Side-chain replacements in a minibinder against a TetR/AcrR family regulator

The starting design is a 63-residue minibinder that lays two helices against a largely helical surface of its target, a TetR/AcrR family transcriptional regulator from Lactobacillales. Every structure and effect reported here comes from computational prediction of the interface, not from measurement.

Target sequence: MNTEEKIIKETISLIDHQGYQSLSLRKLTNSLGLTTGAFYKHFSSKEVLFQRTAQQLSQDFVDSLTFNSKTSPESQLLQIADKLCTEFKNHPQRMDFLFFNPEIKHVYTEKDNHQFQLLNKVNELIKKLSSTDNQDTLFIQIWSFIQGYVYLINNSITQYDDILVKHTLHQLLGGK

Starting design: MTEKELKKEIFEVFAELQTLANDFAQKYPGGSASSEDYDEFYKEKFELLAKVHDLIKELKKLQ

The predicted pose of the binder on its target:
């Protein structure tokens, strides 16, 4: 494991234990036995580190998905939502960092951001469900629903209802 | 704020988020939004997400 990978791995560990808002470069470098100068040889800022950390977590999530060849795109979206609920239960601080941290908002604002594999996967599935040129705005609607619904469930504000989820997806897909 | 009030507020902010997404899609059909339109949308989205994040931290203090 190279130094860059070690820095990212420790960043995820610190986020899991203490949350991203309390993370400082001093805590990170002390935990790794690095100087701050050694850190800056690999990452130009804490923001760049957070972007790279979010990319890694997104890839790890996608790598954890298993679909058989017969799983429909709609069913794959439902399974992604279910897996997100599981990951929020098991690793709430890293999932908060990945999906709700305003310090990495530019990750989500870059058009055609192929580096964020979870969003690419969701967009790929939406393209299979829609044959129209509204796919970008449909992505925004569907992702907003998944993100919000999963977060509400994992904070015990509402309960998972698969009929509601299927009905909502059909309305969004049919309103094209 | 009580736990019930926090949960209601969090639900309402996520309803605002969905409304924001739906309004953006309706306003810019066929991918007609400019990069400035996307920037404004995501700025508003992350402001609402920051509110939710703070409310949930308050909720967890009561639990």
């Amino acid at each position: 494991m190279n130094t860059e990978e070690k820095i990212i791995k420790e960043t995820i560990s610190l986020i899991d234990h203490q949350g991203y808002q309390s993370l400082s470069l001093r805590k990170l470098t002390n935990s790794l036995g690095l100087t701050t100068g050694a850190f800056y040889k690999h990452f130009s800022s804490k923001e760049v580190l957070f972007q790279r950390t979010a990319q890694q977590l997104s890839q790890d999530f996608v790598d954890s998905l298993t679909f058989n060849s017969k799983t429909s795109p709609e069913s794959q979206l439902l399974q992604i939502a279910d897996k997100l609920c599981t990951e929020f239960k098991n690793h709430p601080q890293r999932m908060d960092f990945l999906f709700f941290n305003p310090e990495i908002k530019h990750v989500y604002t870059e058009k055609d951001n192929h580096q964020f594999q979870l969003l690419n996967k969701v967009n790929e599935l939406i393209k299979k469900l829609s044959s129209t040129d509204n796919q970008d705005t449909l992505f925004i609607q569907i992702w907003s629903f998944i993100q919000g619904y999963v977060y509400l469930i994992n904070n015990s504000i509402t309960q998972y209802d698969d009929i509601l989820v299927k009905h909502t997806l059909h309305q969004l897909l049919g309103g094209k | 704020m009580t736990e019930k009030e926090l949960k209601k507020e969090i639900f309402e902010v996520f309803a605002e988020l969905q409304t924001l997404a739906n309004d953006f899609a309706q306003k810019y059909p066929g991918g007609s939004a400019s990069s400035e339109d996307y920037d404004e949308f995501y700025k508003e989205k992350f402001e609402l997400l920051a509110k939710v994040h703070d409310l949930i931290k308050e909720l967890k203090k009561l639990q």

On the binder's first helix, K7 and I10 lie against target I157, and F14 rests on target G148, Y151 and L152. Binder Q18 and N22 form hydrogen bonds around target Q141. Both helices converge on target I140, through A21, F24, Y38 and F41. The second helix also places Y42 against target Y108, K45 at Q147, F46 beside P102, L49 on F100, and V52 and I56 along Y151. Replacements always refer to the binder.

1. The combination I10V, K57H and K60D is computed to be strongly unfavorable relative to the starting design. Valine shortens a side chain that lay against target I157, while the two lysines only grazed target Q21 and N155. The variant cannot be placed reliably, so its new contacts are unknown.

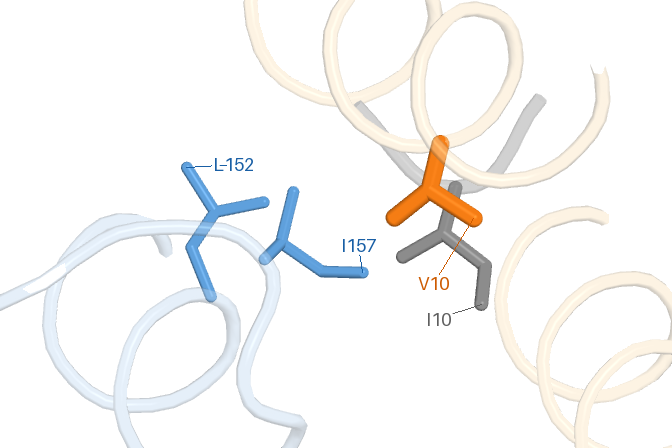
Binder replacement I10V is shown with the old side chain in gray, the new one in orange, and target L152 and I157 in blue. The close-ups each come from a single predicted structure, whose polar contacts are dashed; the text follows the consensus of the predictions, so the two can differ.

2. With F14R, F41K and L49R, computed binding goes down sharply. The original side chains covered target Y151, I140 and F100, respectively. No dependable pose emerges, plausibly because positive charges are costly to bury against such nonpolar surfaces.

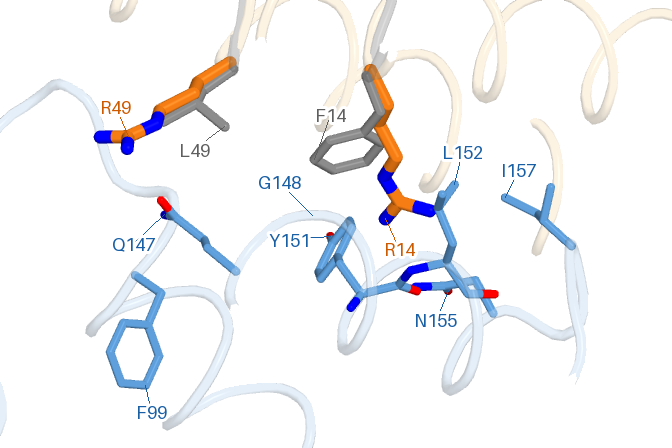
F14R and L49R are overlaid on the earlier pose, near target F99, Q147, Y151 and L152.

3. The variant carrying K7M, F11L and F14L is expected to be a much weaker binder. Its placement is uncertain, but methionine cannot reproduce the lysine's hydrogen bond to the backbone of target S156. Leucine may also cover target G148, Y151 and L152 less fully than the F14 ring, whereas F11 made only marginal contact.

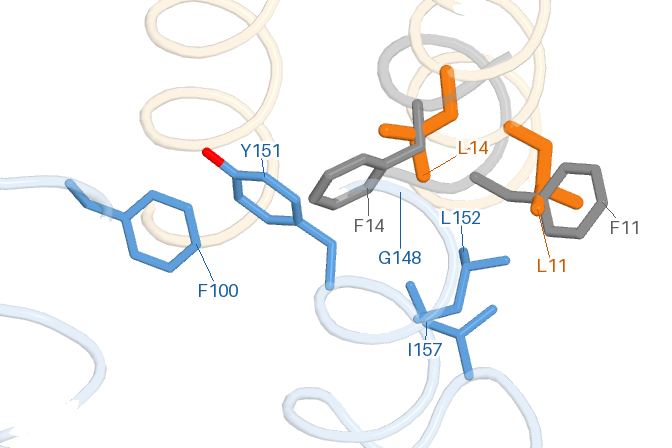
F14L and F11L appear with target G148, Y151, L152 and I157.

4. After K7M, F24A and F41A, the modelled interaction gets much weaker. Both phenylalanines leaned on target I140, and alanine probably leaves that hydrophobic side chain poorly covered. No reliable pose is available to confirm this, and K7M may contribute.

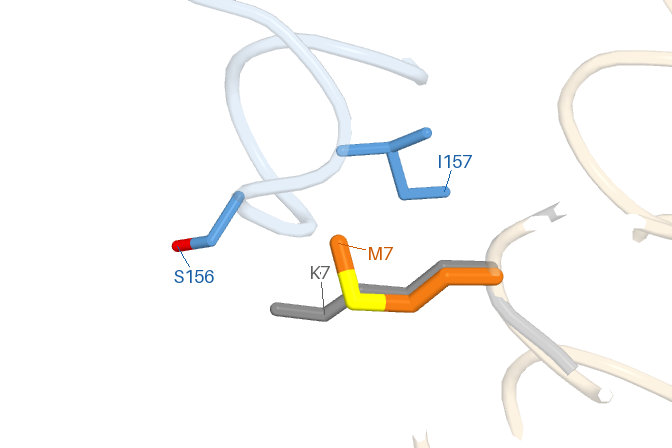
K7M is superimposed on the earlier pose beside target S156 and I157.

5. Together, K7R, Q18S and Y28H are computed to be highly unfavorable. The complex is poorly defined. Arginine preserves the charge at position 7, and Y28 only skimmed target T137, but serine is probably too short to reproduce the hydrogen bonds from Q18 to the backbone of target Q141 and F145.

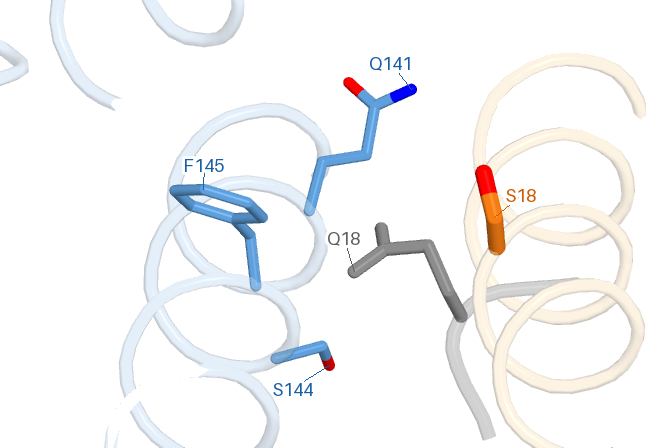
Q18S is drawn with target Q141, S144 and F145.

6. This round introduces I10Y, F24L and K45I, and computed binding goes down steeply. Isoleucine cannot supply the lysine's hydrogen bond to target Q147, tyrosine may crowd target I157, and leucine offers target I140 less surface. Without a trustworthy pose, these remain possibilities.

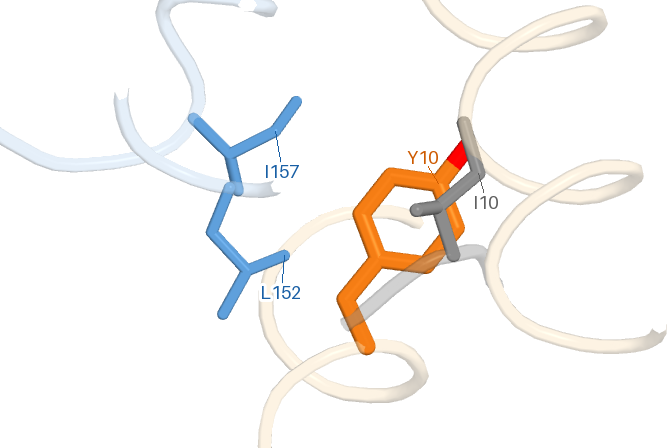
I10Y is shown beside target L152 and I157.

7. With Q18M, A25M and H53W, the design is expected to be a far weaker binder. It finds no settled position. Methionine removes the hydrogen-bonding amide of Q18, while the other replacements add bulk near target T137 and Y151, where room may be limited.

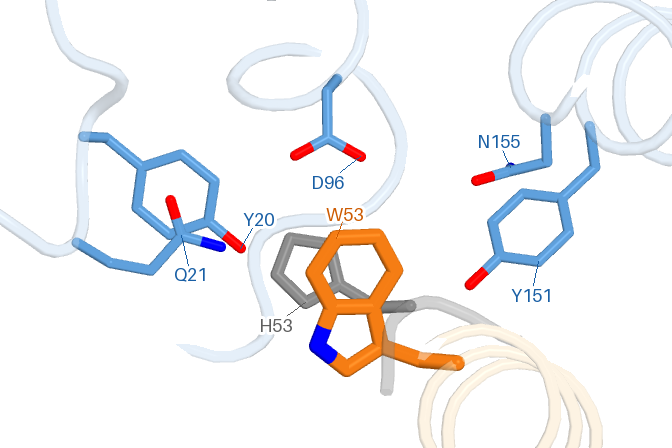
H53W appears among target Y20, Q21, D96, Y151 and N155.

8. The replacements K7H, Y42M and K57L make the modelled interaction much weaker. They remove the lysine that bonded to the backbone of target S156 and the ring that rested on target Y108 and T109. Either loss could matter, but the new arrangement is too uncertain to interpret.

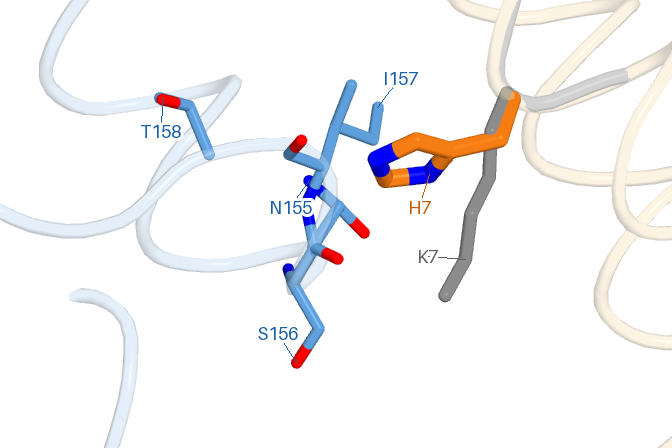
K7H is laid onto the earlier pose near target N155, S156, I157 and T158.

9. The set Q18E, N22F and I56L is computed to be very unfavorable. No credible pose results. Both original amides formed hydrogen bonds with target Q141, and neither charged glutamate nor phenylalanine has a side-chain donor, which may explain the decline. The effect of leucine near target Y151 cannot be separated.

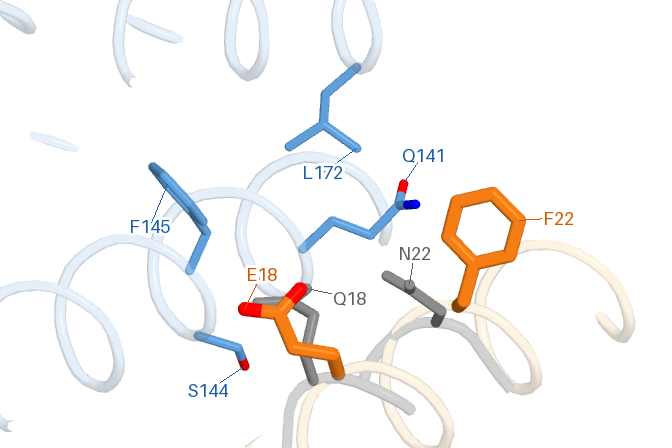
Q18E and N22F are drawn with target Q141, S144, F145 and L172.

10. With L17I, V52A and I56V, computed binding goes up substantially. Position 17 gives up a faint contact with target S144, A52 only brushes target Y151, and V56 still meets target Y151 and N155. Binder K45 gains a hydrogen bond to target S144. Smaller or reshaped side chains may let the helices seat better, although no replacement is tested alone. All three are carried forward in the best design so far.

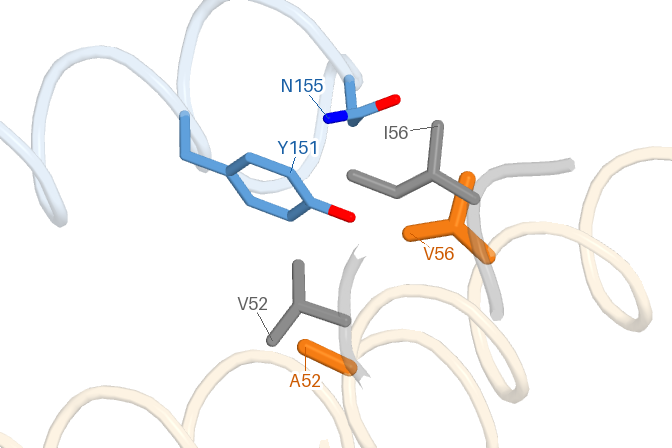
I56V and V52A are shown with target Y151 and N155.

11. Adding Q18L, F46D and K61A to that design makes the modelled interaction weaker. L18 lies against target S144 and F145 but loses the glutamine's hydrogen bonds to the target backbone, and D46 abandons target P102 and K105. Position 61 has no lasting contact in either form, so the first two replacements are the likelier causes.

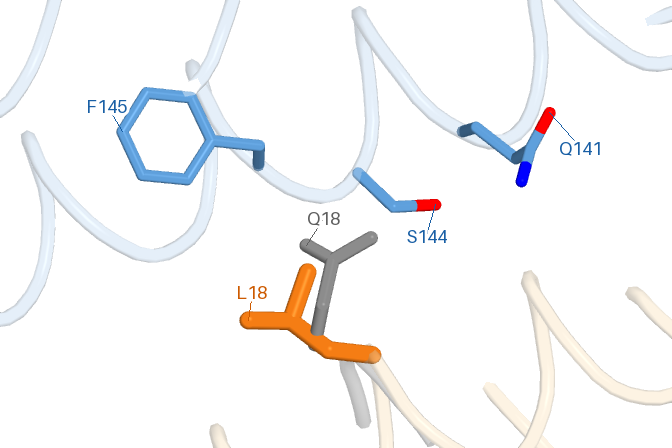
Q18L appears beside target Q141, S144 and F145.

12. The combination F24M, F41L and L49F is computed to be unfavorable. M24 loses contact with target T137 and I140, while L41 stays on target I140 and F49 on target F100. Binder D39 and F46 gain contacts, but Y42 loses its hydrogen bond to the backbone of target Y108. Thinner coverage of I140 is one possible explanation.

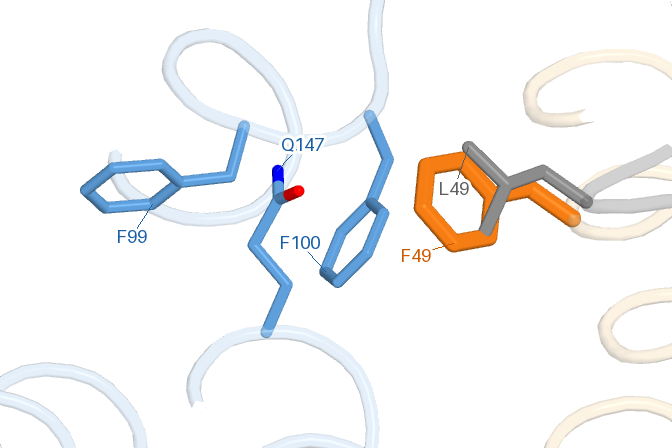
L49F is drawn with target F99, F100 and Q147.

13. After A25V, A33I and K45E, computed binding goes down markedly. The binder has no reliable placement. Glutamate reverses the charge of the lysine that bonded to target S144 and Q147, and valine may crowd target T137 and Q141. Binder A33, in the loop, had no stable contact to lose.

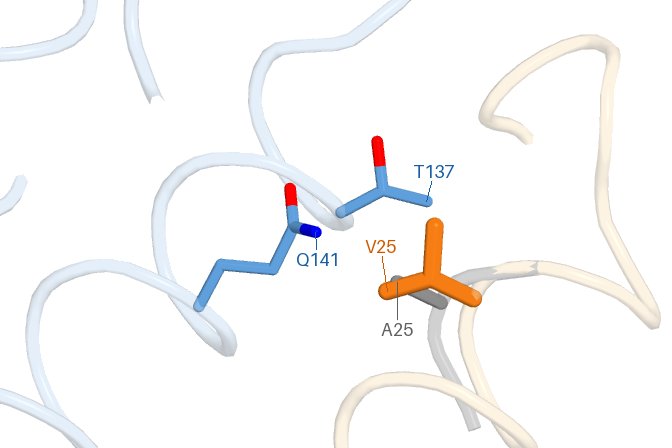
A25V is shown next to target T137 and Q141.

14. The variant with Y42V, K45Y and F46W is expected to be a far weaker binder. The original residues engaged target Y108 and T109, S144 and Q147, and P102 and K105, respectively. Reshaping this whole stretch probably spoils its fit, though the new contacts cannot be assigned.

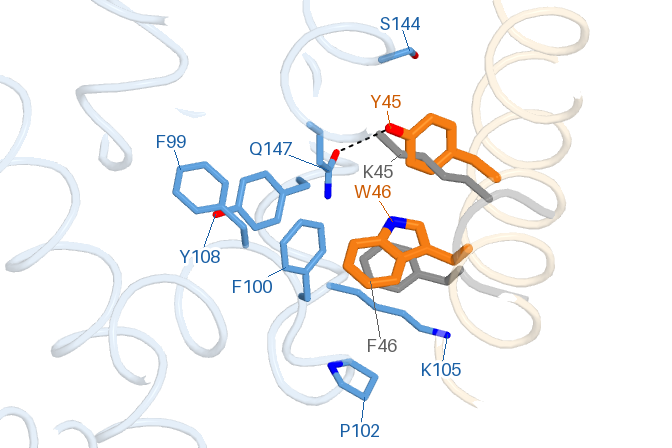
F46W and K45Y appear with target residues including P102, K105, Y108, S144 and Q147.

15. With F11Y, F24I and L59R, computed binding is essentially unchanged. Y11 still meets target L152, and R59 gains a hydrogen bond to the backbone of target N155, while binder S32 bonds to target D136. Conversely, I24 withdraws from target I140, and binder K7 and K45 lose their bonds to target S156 and S144, respectively. Gains and losses may cancel, and the round 10 design is retained.

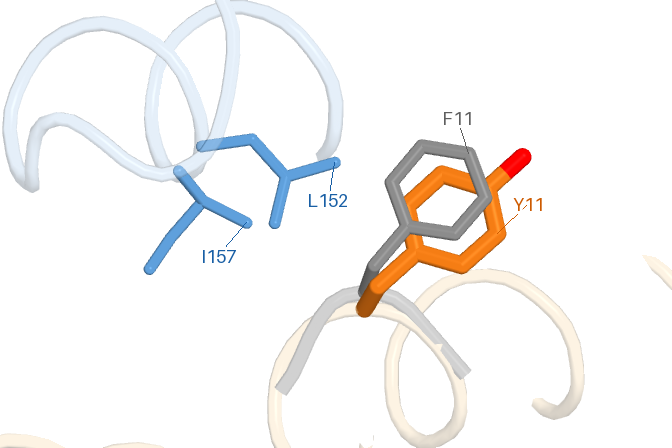
F11Y is drawn beside target L152 and I157.

16. Under K7N, Q18Y and H53Y, the modelled interaction gets much weaker. In the best design so far, H53 sits against target F100 and hydrogen-bonds to target Y151, while K7 and Q18 bond to the target backbone. The tyrosines may be too large and the asparagine too short, but the pose is unresolved.

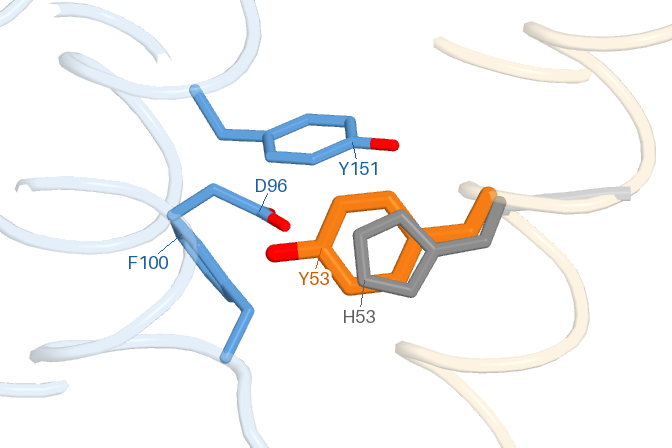
H53Y is overlaid on the earlier pose with target D96, F100 and Y151.

17. The set P29G, Y38H and L49F is computed to be favorable. G29 comes lightly against target D133, N134 and T137, H38 makes less contact than the tyrosine did, and F49 reaches target Q147 as well as F100. Binder F46 and K45 add close contacts, although Y42 loses its bond to target Y108. Since L49F also appears in the unfavorable round 12, it cannot simply take the credit. All three enter the best design so far.

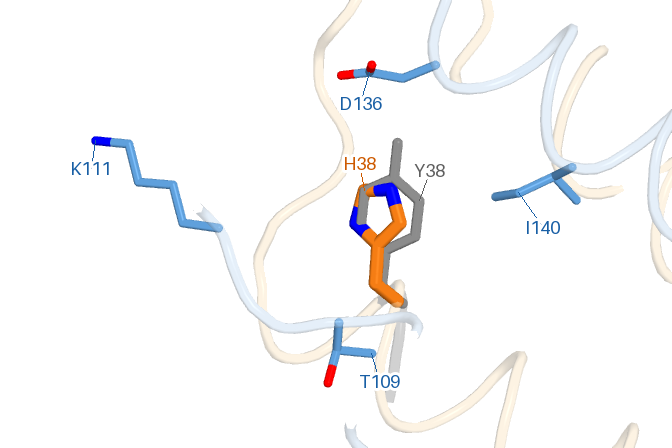
Y38H is shown with target T109, K111, D136 and I140.

18. When K8A, F11L and Q18L are added, computed binding goes down. Position 8 remains off the interface, and L11 meets target L152 and I157. L18 keeps contact with target F145 but again forfeits the hydrogen bonds to the target backbone, a likely cost. Binder F14 also shifts away from target Y151, and H53 loses a bond to target D96.

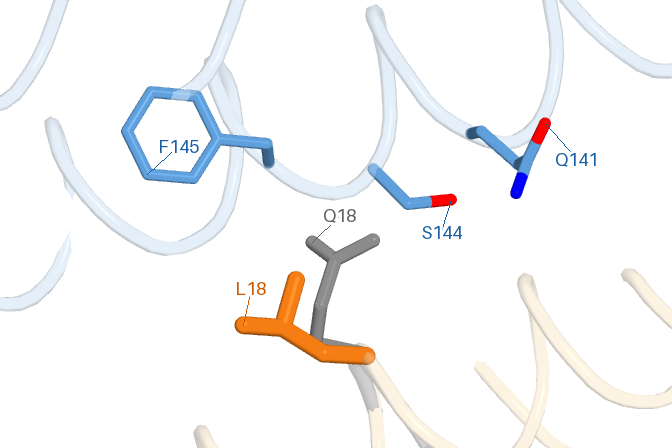
Q18L is pictured with target Q141, S144 and F145.

The best design overall is that of round 17, which carries L17I, P29G, Y38H, L49F, V52A and I56V. Its interface is predicted with confidence, and it is expected to be a much stronger binder than the starting design.

Final design: MTEKELKKEIFEVFAEIQTLANDFAQKYGGGSASSEDHDEFYKEKFELFAKAHDLVKELKKLQ

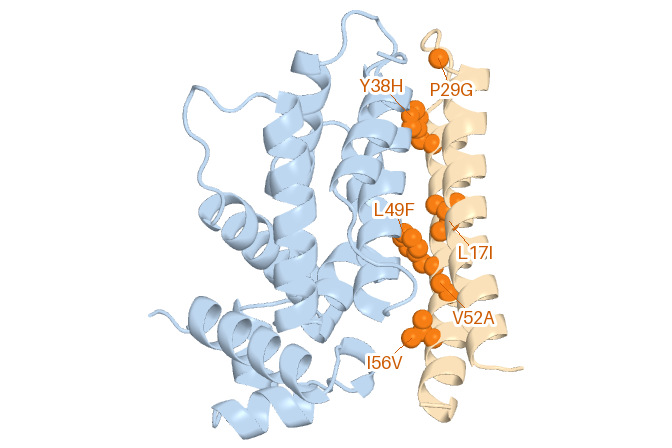
The final complex has the target in pale blue and the binder in pale orange, with side chains that differ from the start as orange spheres.

The predictions favor a binder that covers the target's nonpolar patches with aromatic rings: F14 over target G148, Y151 and L152, F41 on I140, Y42 on Y108 and T109, and F46 and F49 around F100. Binder F24 also covers target I140 but seems less essential, since isoleucine appears there in a neutral variant. Among these rings, the favored design keeps well-placed polar groups: the Q18 amide at the backbone of target Q141 and F145, N22 at Q141, K45 at S144 and Q147, and H53 at D96 and Y151. Every variant that replaces binder K7, Q18 or K45 has lower computed binding, although K7 ends up resting on target I157 without its original hydrogen bond.

Elsewhere the predictions favor compact side chains, with alanine at binder positions 21 and 25 facing the target helix around I140, and A52 and V56 beside target Y151. They argue against putting charges in place of the hydrophobic core of the interface, shrinking its central rings, or exchanging its hydrogen-bonding residues for nonpolar, acidic or bulky ones. Because every round combines replacements, these preferences are inferred from patterns across variants and are not established for any single position.